The binder covers a patch of helices and loops on a helix-turn-helix domain-containing protein from Burkholderiaceae. The surface mixes aliphatic side chains with polar and charged ones.

Target: MLETHMSCVYGKRPNMSSVGARLREERRRLGLTQDQLALIAGVTRRAQTRYETDANSASSAYFSAIAEVGIDVLYVLTGRRAIPVQATLSEEELALLDNYRHSSREDQAAMRRMGLAMSKQTSEKKRNGTTGGA

Starting antibody Fv: VH: EVQLVQSGAEVKKPGSSVKVSCKASGGTSTTPFTSWVRQAPGQGLEWMGVINPVESLTNYAQKFQGRVTITADESTSTAYMELSSLRSEDTAVYYCARTMRRIIFPAAAYWGQGTLVTVSS VL: NFMLTQPHSVSESPGKTVTISCTRSSGDSGYRRVQWYQQRPGSAPTTVIYENSKRPSGVPDRFSGSIDSSSNSASLTISGLKTEDEADYYCQSFDISRASMVFGGGTKLTVL

A model of the two together, with the target as the first chain:
């Protein structure tokens, strides 16, 4: 007898609004004012407003901070919602995220570069297969 | 190794104001959030408010809204808490506390030594 | 908003282990991180646990913190109790809806 476990699913079509608009949507969904989200994220009210109007781009440190209070950062950045039905981060993944969040800005950037390099290495291995088409 | 040094004990009359200072030394370059917490004699810890000193963005506990003002001076690494319209029940030890990390709000990592404020009629 | 509930007092003998609970009155906020502070008589508080289970530099490893996801609670565990551990212990979390710190009522630990 097989049991099927539901995994995280994404909406079929991304929300095509801007990053700033989706950030505002998520803040409002949680009932937070701009001042409150700015305070939580360690930024100014003006910076928060500029992120929500797409006047400036926010750093990875900003997104790490707001994820802790329930902002769906994947949705904000991509327009796609994750609908996790049972999957959560493993202990190892949670530890990695916590280590990232507690690292200096310089170390966070190094972690992002390392992660990107390793993901490209995996993607290049998979691209050796045929992709179809012409 | 941040050390937080607060101003000395004060004796105040009801209706007056008090301003307590909290100076950081031993120097991290991180701009930390500073919270103010008080403790009445024989009582627990009571949060009063917090400041992000970069833009003086503050948030106060509802109980103190309208009576507390928290400020910071980045050039001297000093935060201030001013409490107005003092009453005898404001007699307490007042602590400053600073976060360990810029982005983790507001997990206190460092505590000042406390400042006793006595309000006597 | 929510409250954090701690036992009023606990006691245990030197060398033994004690656990202090911290229970959140309402579920399901986004922020779940818990800090623990120690306050010896006549002294300022000091942080012994932050972010559920992490110890600041200088805190001995006999202090540990944990979360019980099923019961909306946190625990501070002190093993190998010493008389110097006699103190008040406060848990603390964050209320997102008010952007504020919330303290538990405190637990007096007596080492007999």
């Amino acid at each position: 007898m097989l049991e099927t476990h539901m995994s995280c699913v994404y909406g079929k079509r991304p929300n095509m609004s801007s990053v700033g608009a989706r950030l505002r949507e998520e803040r409002r969904r949680l009932g937070l004012t701009q001042d409150q989200l700015a305070l939580i994220a360690g930024v100014t009210r003006r910076a928060q407003t500029r992120y929500e109007t797409d006047a400036n781009s926010a750093s990875s440190a900003y997104f790490s901070a707001i994820a802790e209070v329930g902002i769906d950062v994947l949705y904000v950045l991509t327009g796609r919602r994750a609908i996790p039905v049972q999957a959560t981060l493993s202990e190892e993944e949670l530890a990695l995220l916590d280590n990232y969040r507690h690292s200096s800005r310089e170390d966070q950037a190094a972690m992002r570069r390392m992660g990107l390099a390793m993901s490209k290495q995996t993607s290049e291995k998979k691209r050796n297969g045929t992709t179809g088409g012409a | 190794e941040v050390q937080l040094v607060q101003s000395g004990a004060e004796v105040k009359k009801p209706g007056s104001s008090v301003k307590v200072s909290c100076k950081a030394s031993g120097g991290t370059s991180t701009t930390p959030f500073t919270s103010w917490v008080r403790q009445a004699p024989g009582q627990g810890l009571e949060w009063m408010g917090v400041i992000n000193p970069v833009e003086s963005l503050t948030n106060y506990a509802q109980k103190f809204q309208g009576r507390v003002t928290i400020t910071a001076d980045e050039s001297t690494s000093t935060a201030y808490m001013e409490l107005s319209s003092l009453r005898s029940e404001d007699t307490a030890v007042y602590y400053c506390a600073r976060t360990m990390r810029r982005i983790i709000f507001p997990a206190a990592a460092y505590w000042g030594q406390g400042t006793l404020v006595t309000v006597s009629s | 908003n929510f409250m954090l509930t701690q036992p009023h007092s606990v006691s245990e003998s030197p060398g033994k282990t004690v656990t202090i609970s911290c229970t959140r009155s309402s579920g399901d906020s986004g922020y779940r991180r818990v800090q623990w502070y120690q306050q010896r008589p006549g002294s300022a508080p000091t942080t012994v646990i932050y972010e559920n289970s992490k110890r600041p530099s200088g805190v001995p490893d006999r202090f540990s913190g944990s979360i019980d996801s099923s019961s909306n609670s946190a625990s501070l565990t002190i093993s190998g109790l010493k008389t110097e551990d006699e103190a008040d212990y406060y848990c603390q979390s964050f209320d997102i809806s008010r952007a504020s710190m919330v303290f538990g009522g405190g637990t007096k630990l007596t080492v007999l």

All structures and outcomes here are predicted by a model, not measured. Numbering runs sequentially along each chain. Binder residues are labelled heavy or light, and unlabelled residues belong to the target. Each design is compared with its parent, the best design so far.

Design 1 makes heavy Phe105→Ile in CDR-H3, with light Ile96→Val and light Ala99→Val in CDR-L3. The old contacts are unknown because the starting antibody cannot be placed reliably. Predicted binding is greatly improved, and this becomes the parent. Heavy Ile105 and light Val96 rest against Val69, while light Val99 meets Gln36 and Ile40. Compact aliphatic side chains seem to suit these helices, though no single mutation can take the credit.

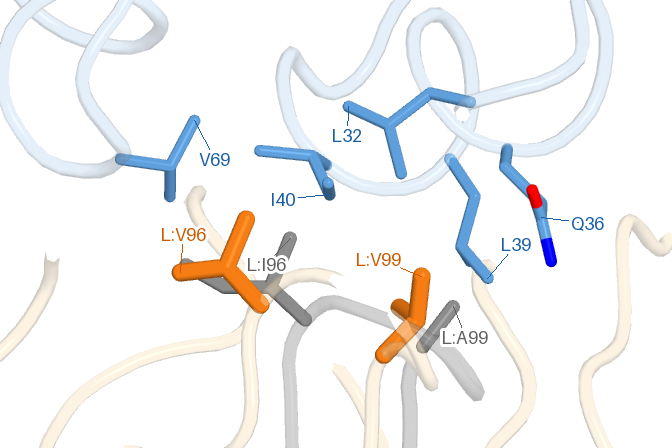
Light Ile96→Val and Ala99→Val near target Gln36, Ile40 and Val69, with old side chains gray, new ones orange and target residues blue. Dashes in these pictures mark polar contacts in a single prediction; a bond that most other predictions lack is treated as absent in the text.

Design 2 introduces heavy Val50→Trp, heavy Asn59→Ser and light Arg33→Asn. The old residues respectively graze Leu39, hydrogen-bond to Gln36 and form a salt bridge with Glu68. It ranks worse. Heavy Trp50 and light Val99 now lean on Leu39, but both polar links disappear, and the added packing probably does not repay their loss.

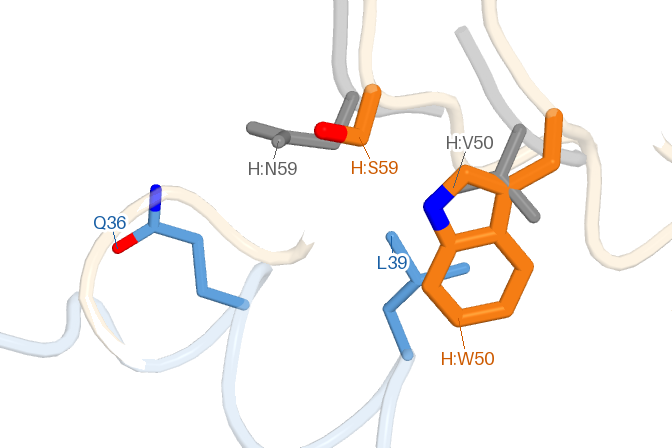
Heavy Asn59→Ser and Val50→Trp beside target Gln36 and Leu39.

Design 3 carries heavy Phe33→Ile, heavy Asn52→Ser and heavy Thr58→Ala. All three old residues touch Leu39, the threonine only faintly, and the asparagine also bonds to its backbone. Predicted binding is essentially unchanged, and the parent stays. Heavy Ser52 keeps the packing without the hydrogen bond, while the other two only brush Leu39, suggesting that this bond is dispensable.

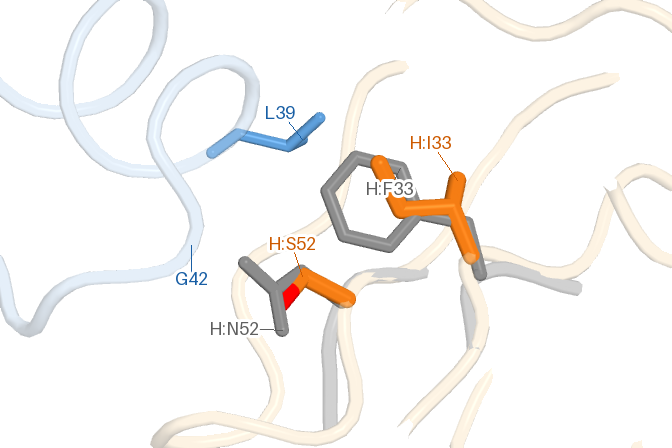
Heavy Asn52→Ser and Phe33→Ile near target Leu39 and Gly42, with the old binder overlaid on the new pose.

Design 4 changes only the heavy chain: Phe33→Tyr, Pro53→Thr, Glu55→Asn and Pro106→Lys. The phenylalanine lies against Leu39 and the glutamate against Thr44, while neither proline has a lasting contact. This is a better predicted binder, and all four mutations carry forward. Heavy Tyr33 keeps the packing and hydrogen-bonds to the backbone of Leu39 and Ile40. Heavy Asn55 bonds to the Val43 backbone, heavy Lys106 just reaches Glu68, and heavy Thr53 stays clear. Giving the target's backbone polar partners plausibly explains the gain.

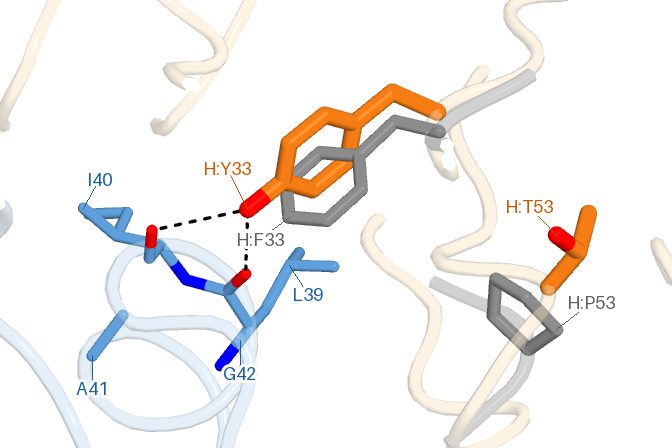
Heavy Phe33→Tyr and Pro53→Thr with target Leu39 through Gly42.

Design 5 combines heavy Tyr33→Trp, heavy Ile103→His, heavy Lys106→Tyr and light Ser97→Leu. In the parent, the tyrosine bonds to Leu39 and Ile40, the isoleucine and lysine touch Glu68, and the serine skims Leu30 through Leu32. It ranks far worse. The pose shifts, with heavy His103 against Ser64 and Ala65, heavy Tyr106 bonded to Glu68, and light Leu97 on Gly31. Heavy Trp33 packs broadly but makes no backbone bonds, so bulk may be a poor substitute for the hydroxyl.

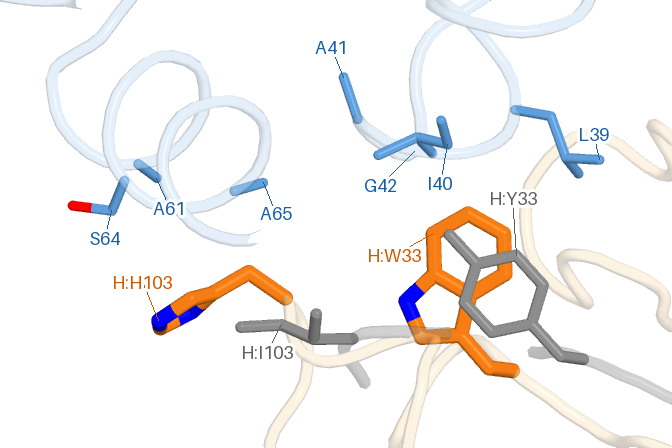
Heavy Tyr33→Trp and Ile103→His near target Leu39, Ile40, Ser64 and Ala65.

Design 6 makes heavy Leu57→Phe, heavy Asn59→Gln and light Tyr31→Asn. The leucine sits on Ala38 and Leu39, the asparagine bonds to Gln36, and the tyrosine covers Glu68 and Val69. By the model, this design is much less likely to bind. No dependable pose emerges, so crowding at heavy 57 and loss of the ring at light 31 are only possible causes.

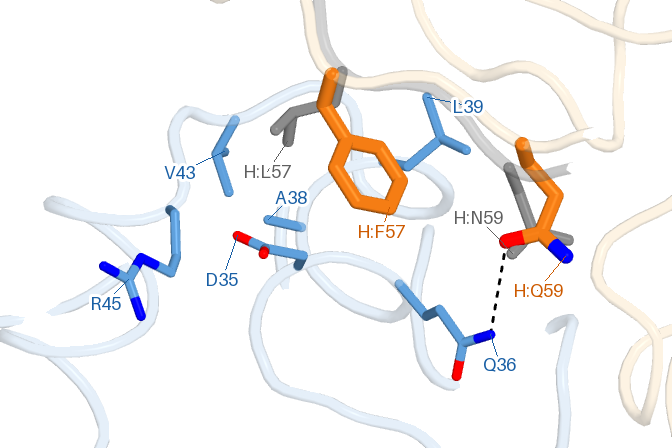
Heavy Leu57→Phe and Asn59→Gln beside target Gln36, Ala38 and Leu39.

Design 7 brings heavy Ile103→Pro, light Ser29→Ile and light Tyr31→Ser. The old isoleucine touches Glu68, the tyrosine spans Glu68 and Val69, and the serine has no regular partner. Predicted binding is reduced. None of the new residues holds the target, and backbone bonds gained by heavy Tyr33 and heavy Lys106 apparently fail to offset the lost packing around Glu68.

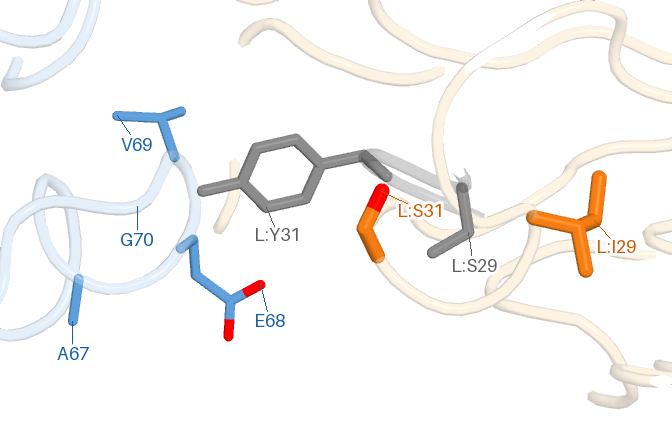
Light Tyr31→Ser and Ser29→Ile with target Ala67 through Gly70.

Design 8 has heavy Lys106→Glu, light Arg32→Tyr and light Val96→Ala. The lysine grazes Glu68, the valine meets Val69, and the arginine makes no consistent contact. The result is a poorer predicted binder. Only light Ala96 touches the target, still at Val69. An acid near Glu68 may be repelled, and alanine offers less hydrophobic surface.

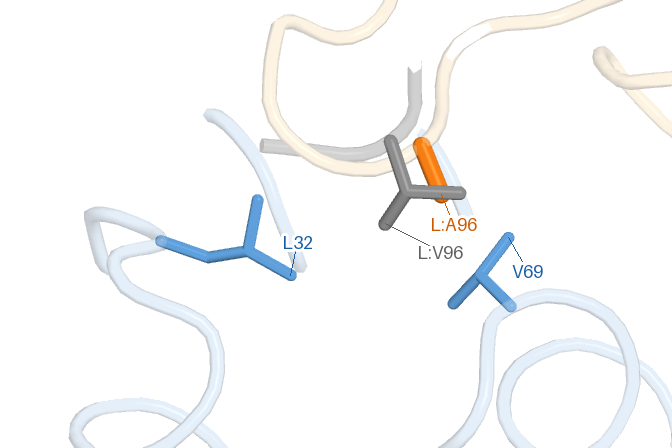
Light Val96→Ala near target Leu32 and Val69.

Design 9 introduces heavy Asn52→Tyr, heavy Asn55→Ile and light Val99→Gln. The old residues respectively brush Leu39 and Gly42, bond to the Val43 backbone, and nestle against Gln36 and Ile40. Predicted binding falls sharply, and the model cannot settle on a placement. Isoleucine's side chain cannot hydrogen-bond and glutamine brings polarity toward Ile40, but no contacts confirm either explanation.

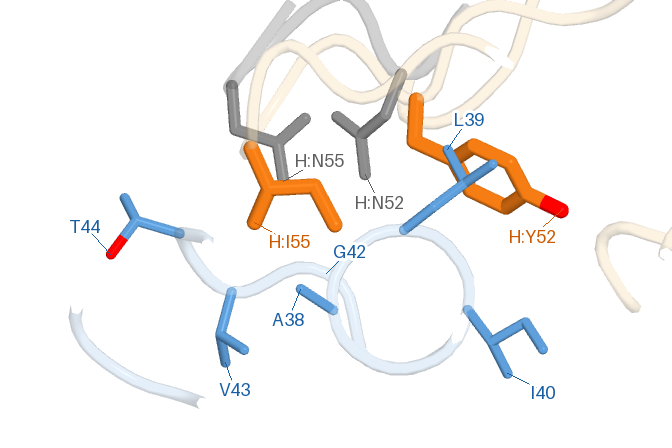
Heavy Asn55→Ile and Asn52→Tyr overlaid on the parent's pose, near target Leu39, Gly42 and Val43.

Design 10 combines heavy Asn55→Glu, heavy Ile104→Pro, light Tyr31→Arg and light Arg33→Tyr. The old heavy residues engage Val43 and Ile40 respectively, while light Tyr31 covers Glu68 and Val69 and light Arg33 pairs with Glu68. It ranks worse. Heavy Glu55 rests on Thr44, heavy Pro104 loses contact, light Arg31 meets Gly70, and light Tyr33 hydrogen-bonds to Glu68. Losing the Val43 bond, the ring packing or the salt bridge could each contribute.

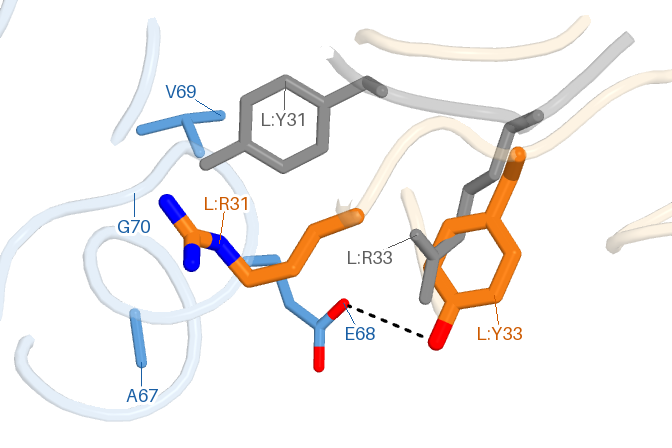
Light Tyr31→Arg and Arg33→Tyr beside target Glu68, Val69 and Gly70.

Design 11 changes only the light chain: Tyr31→Ser, Arg32→Met and Met101→Leu. Only the tyrosine has steady contacts, with Glu68 and Val69. The model finds this design less likely to bind. No replacement engages the target, and heavy Ile103 and heavy Ile104 lose their packing too. The missing ring is the likeliest cause, consistent with the other replacements of light Tyr31.

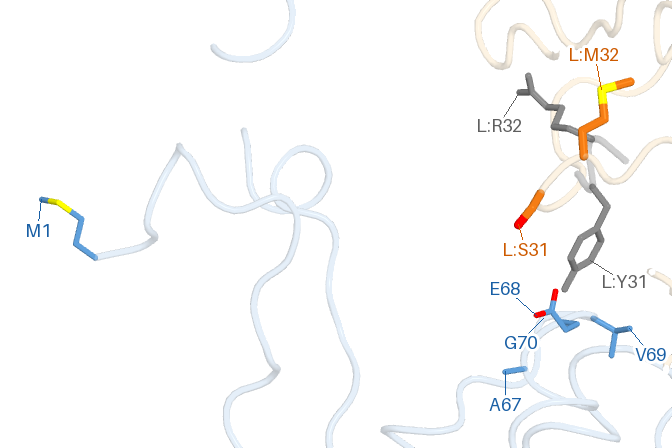
Light Tyr31→Ser and Arg32→Met with target Glu68 and Val69.

Design 12 makes heavy Tyr33→Gln, heavy Ile104→Tyr and light Val96→Trp. The old tyrosine bonds to Leu39 and Ile40, the isoleucine touches Ile40, and the valine touches Val69. It is a far poorer predicted binder, without a trustworthy pose. Glutamine may not reproduce the ring's fit, and the new aromatics may be too large.

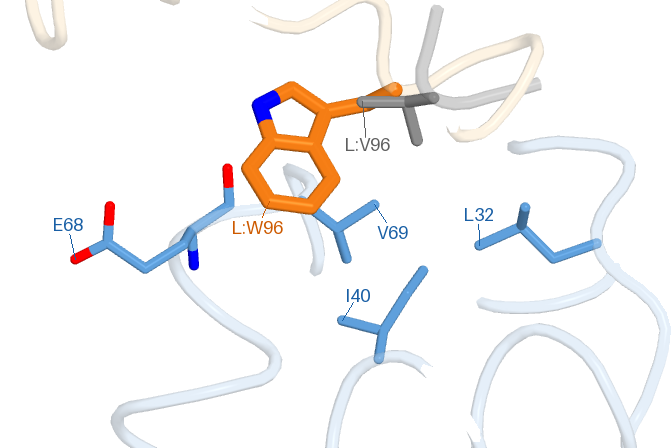
Light Val96→Trp among target Leu32, Ile40, Glu68 and Val69.

Design 13 carries heavy Pro32→Lys, heavy Ser56→Gly and heavy Ile104→Ser. Of the old residues, only the isoleucine holds the target, at Ile40. Predicted binding is improved, making this the new parent. Heavy Lys32 and heavy Tyr33 both bond to the Gly42 backbone, and heavy Ile105 reaches Leu39. Heavy Gly56 and heavy Ser104 make no lasting contact, heavy Asn59 releases Gln36, and heavy Ile103 and heavy Ile105 leave Glu68. A firmer hold on the loop's backbone may outweigh these losses.

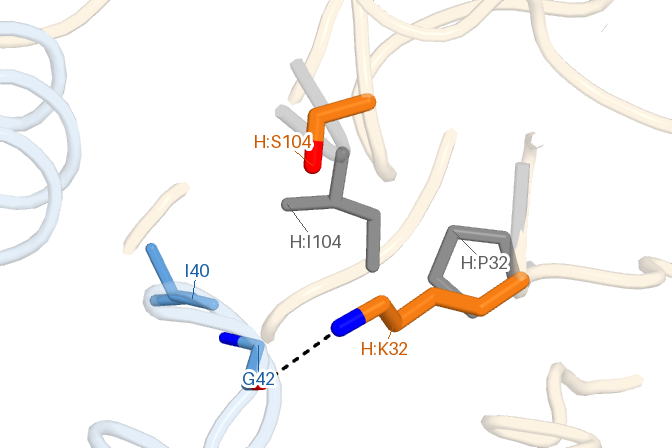
Heavy Ile104→Ser and Pro32→Lys near target Ile40 and Gly42, with the old binder overlaid on the new pose.

Design 14 introduces heavy Thr99→Asp, light Asp28→Ser and light Arg32→Gln, all at positions without steady target contacts. It ranks worse. The replacements also stay clear, and heavy Ile105 gains packing against Ile40, so the contacts do not explain the decline.

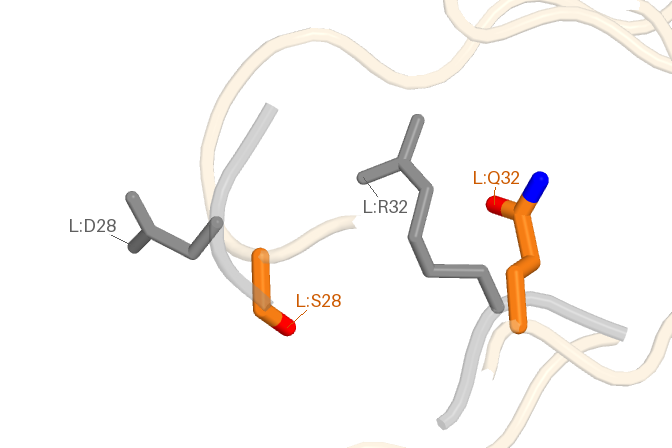
Light Arg32→Gln and Asp28→Ser, with no target residue close enough to draw.

Design 15 combines heavy Tyr33→Leu, heavy Thr58→Gln and light Val96→Met. The tyrosine bonds to the backbone of Leu39 and Gly42, the threonine skims Leu39, and the valine sits on Val69. Predicted binding is greatly reduced, and the pose is too uncertain to read. Leucine's inability to make those hydrogen bonds is a plausible cause, as is the longer side chain at light 96.

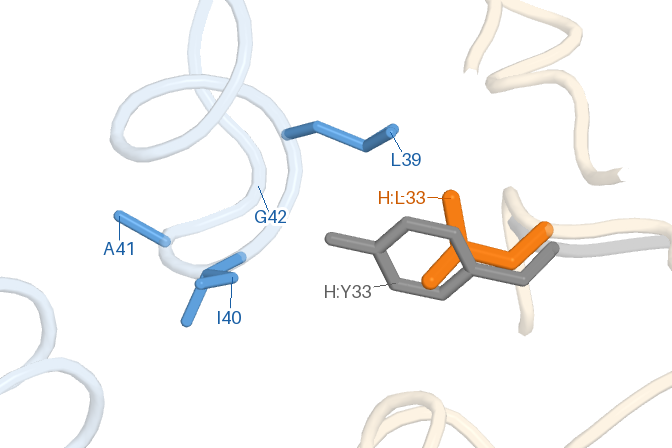
Heavy Tyr33→Leu overlaid on the parent's pose, beside target Leu39 through Gly42.

The best overall is design 13, which also carries the mutations of designs 1 and 4. It ranks far better than the start, and its predicted interface is moderately confident.

Final sequence: VH: EVQLVQSGAEVKKPGSSVKVSCKASGGTSTTKYTSWVRQAPGQGLEWMGVINTVNGLTNYAQKFQGRVTITADESTSTAYMELSSLRSEDTAVYYCARTMRRISIKAAAYWGQGTLVTVSS VL: NFMLTQPHSVSESPGKTVTISCTRSSGDSGYRRVQWYQQRPGSAPTTVIYENSKRPSGVPDRFSGSIDSSSNSASLTISGLKTEDEADYYCQSFDVSRVSMVFGGGTKLTVL

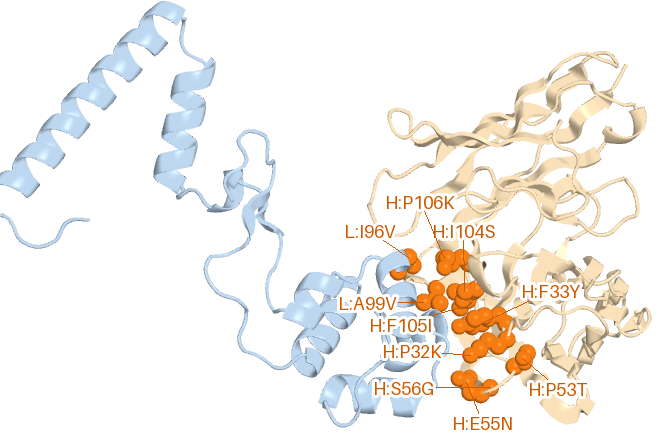
The final complex, with the target pale blue, the binder pale orange and side chains that differ from the start as orange spheres.

The predictions favor a binder that hydrogen-bonds to the target's backbone from Leu39 to Val43, using tyrosine at heavy 33, lysine at heavy 32 and asparagine at heavy 55. They also favor modest aliphatic side chains on the helices: heavy Leu57 and heavy Ile105 at Leu39, light Val99 at Gln36 and Ile40, and light Val96 at Val69. Glu68 appears to suit a positive partner, and forms a salt bridge with heavy Lys106 in the final design.

Because the mutations come in groups, each preference is an inference. The predictions argue against replacing heavy Tyr33, putting an acid near Glu68, or enlarging the side chains at heavy 57, light 96 and light 99. They also favor keeping light Tyr31, although it is not among the final design's main contacts.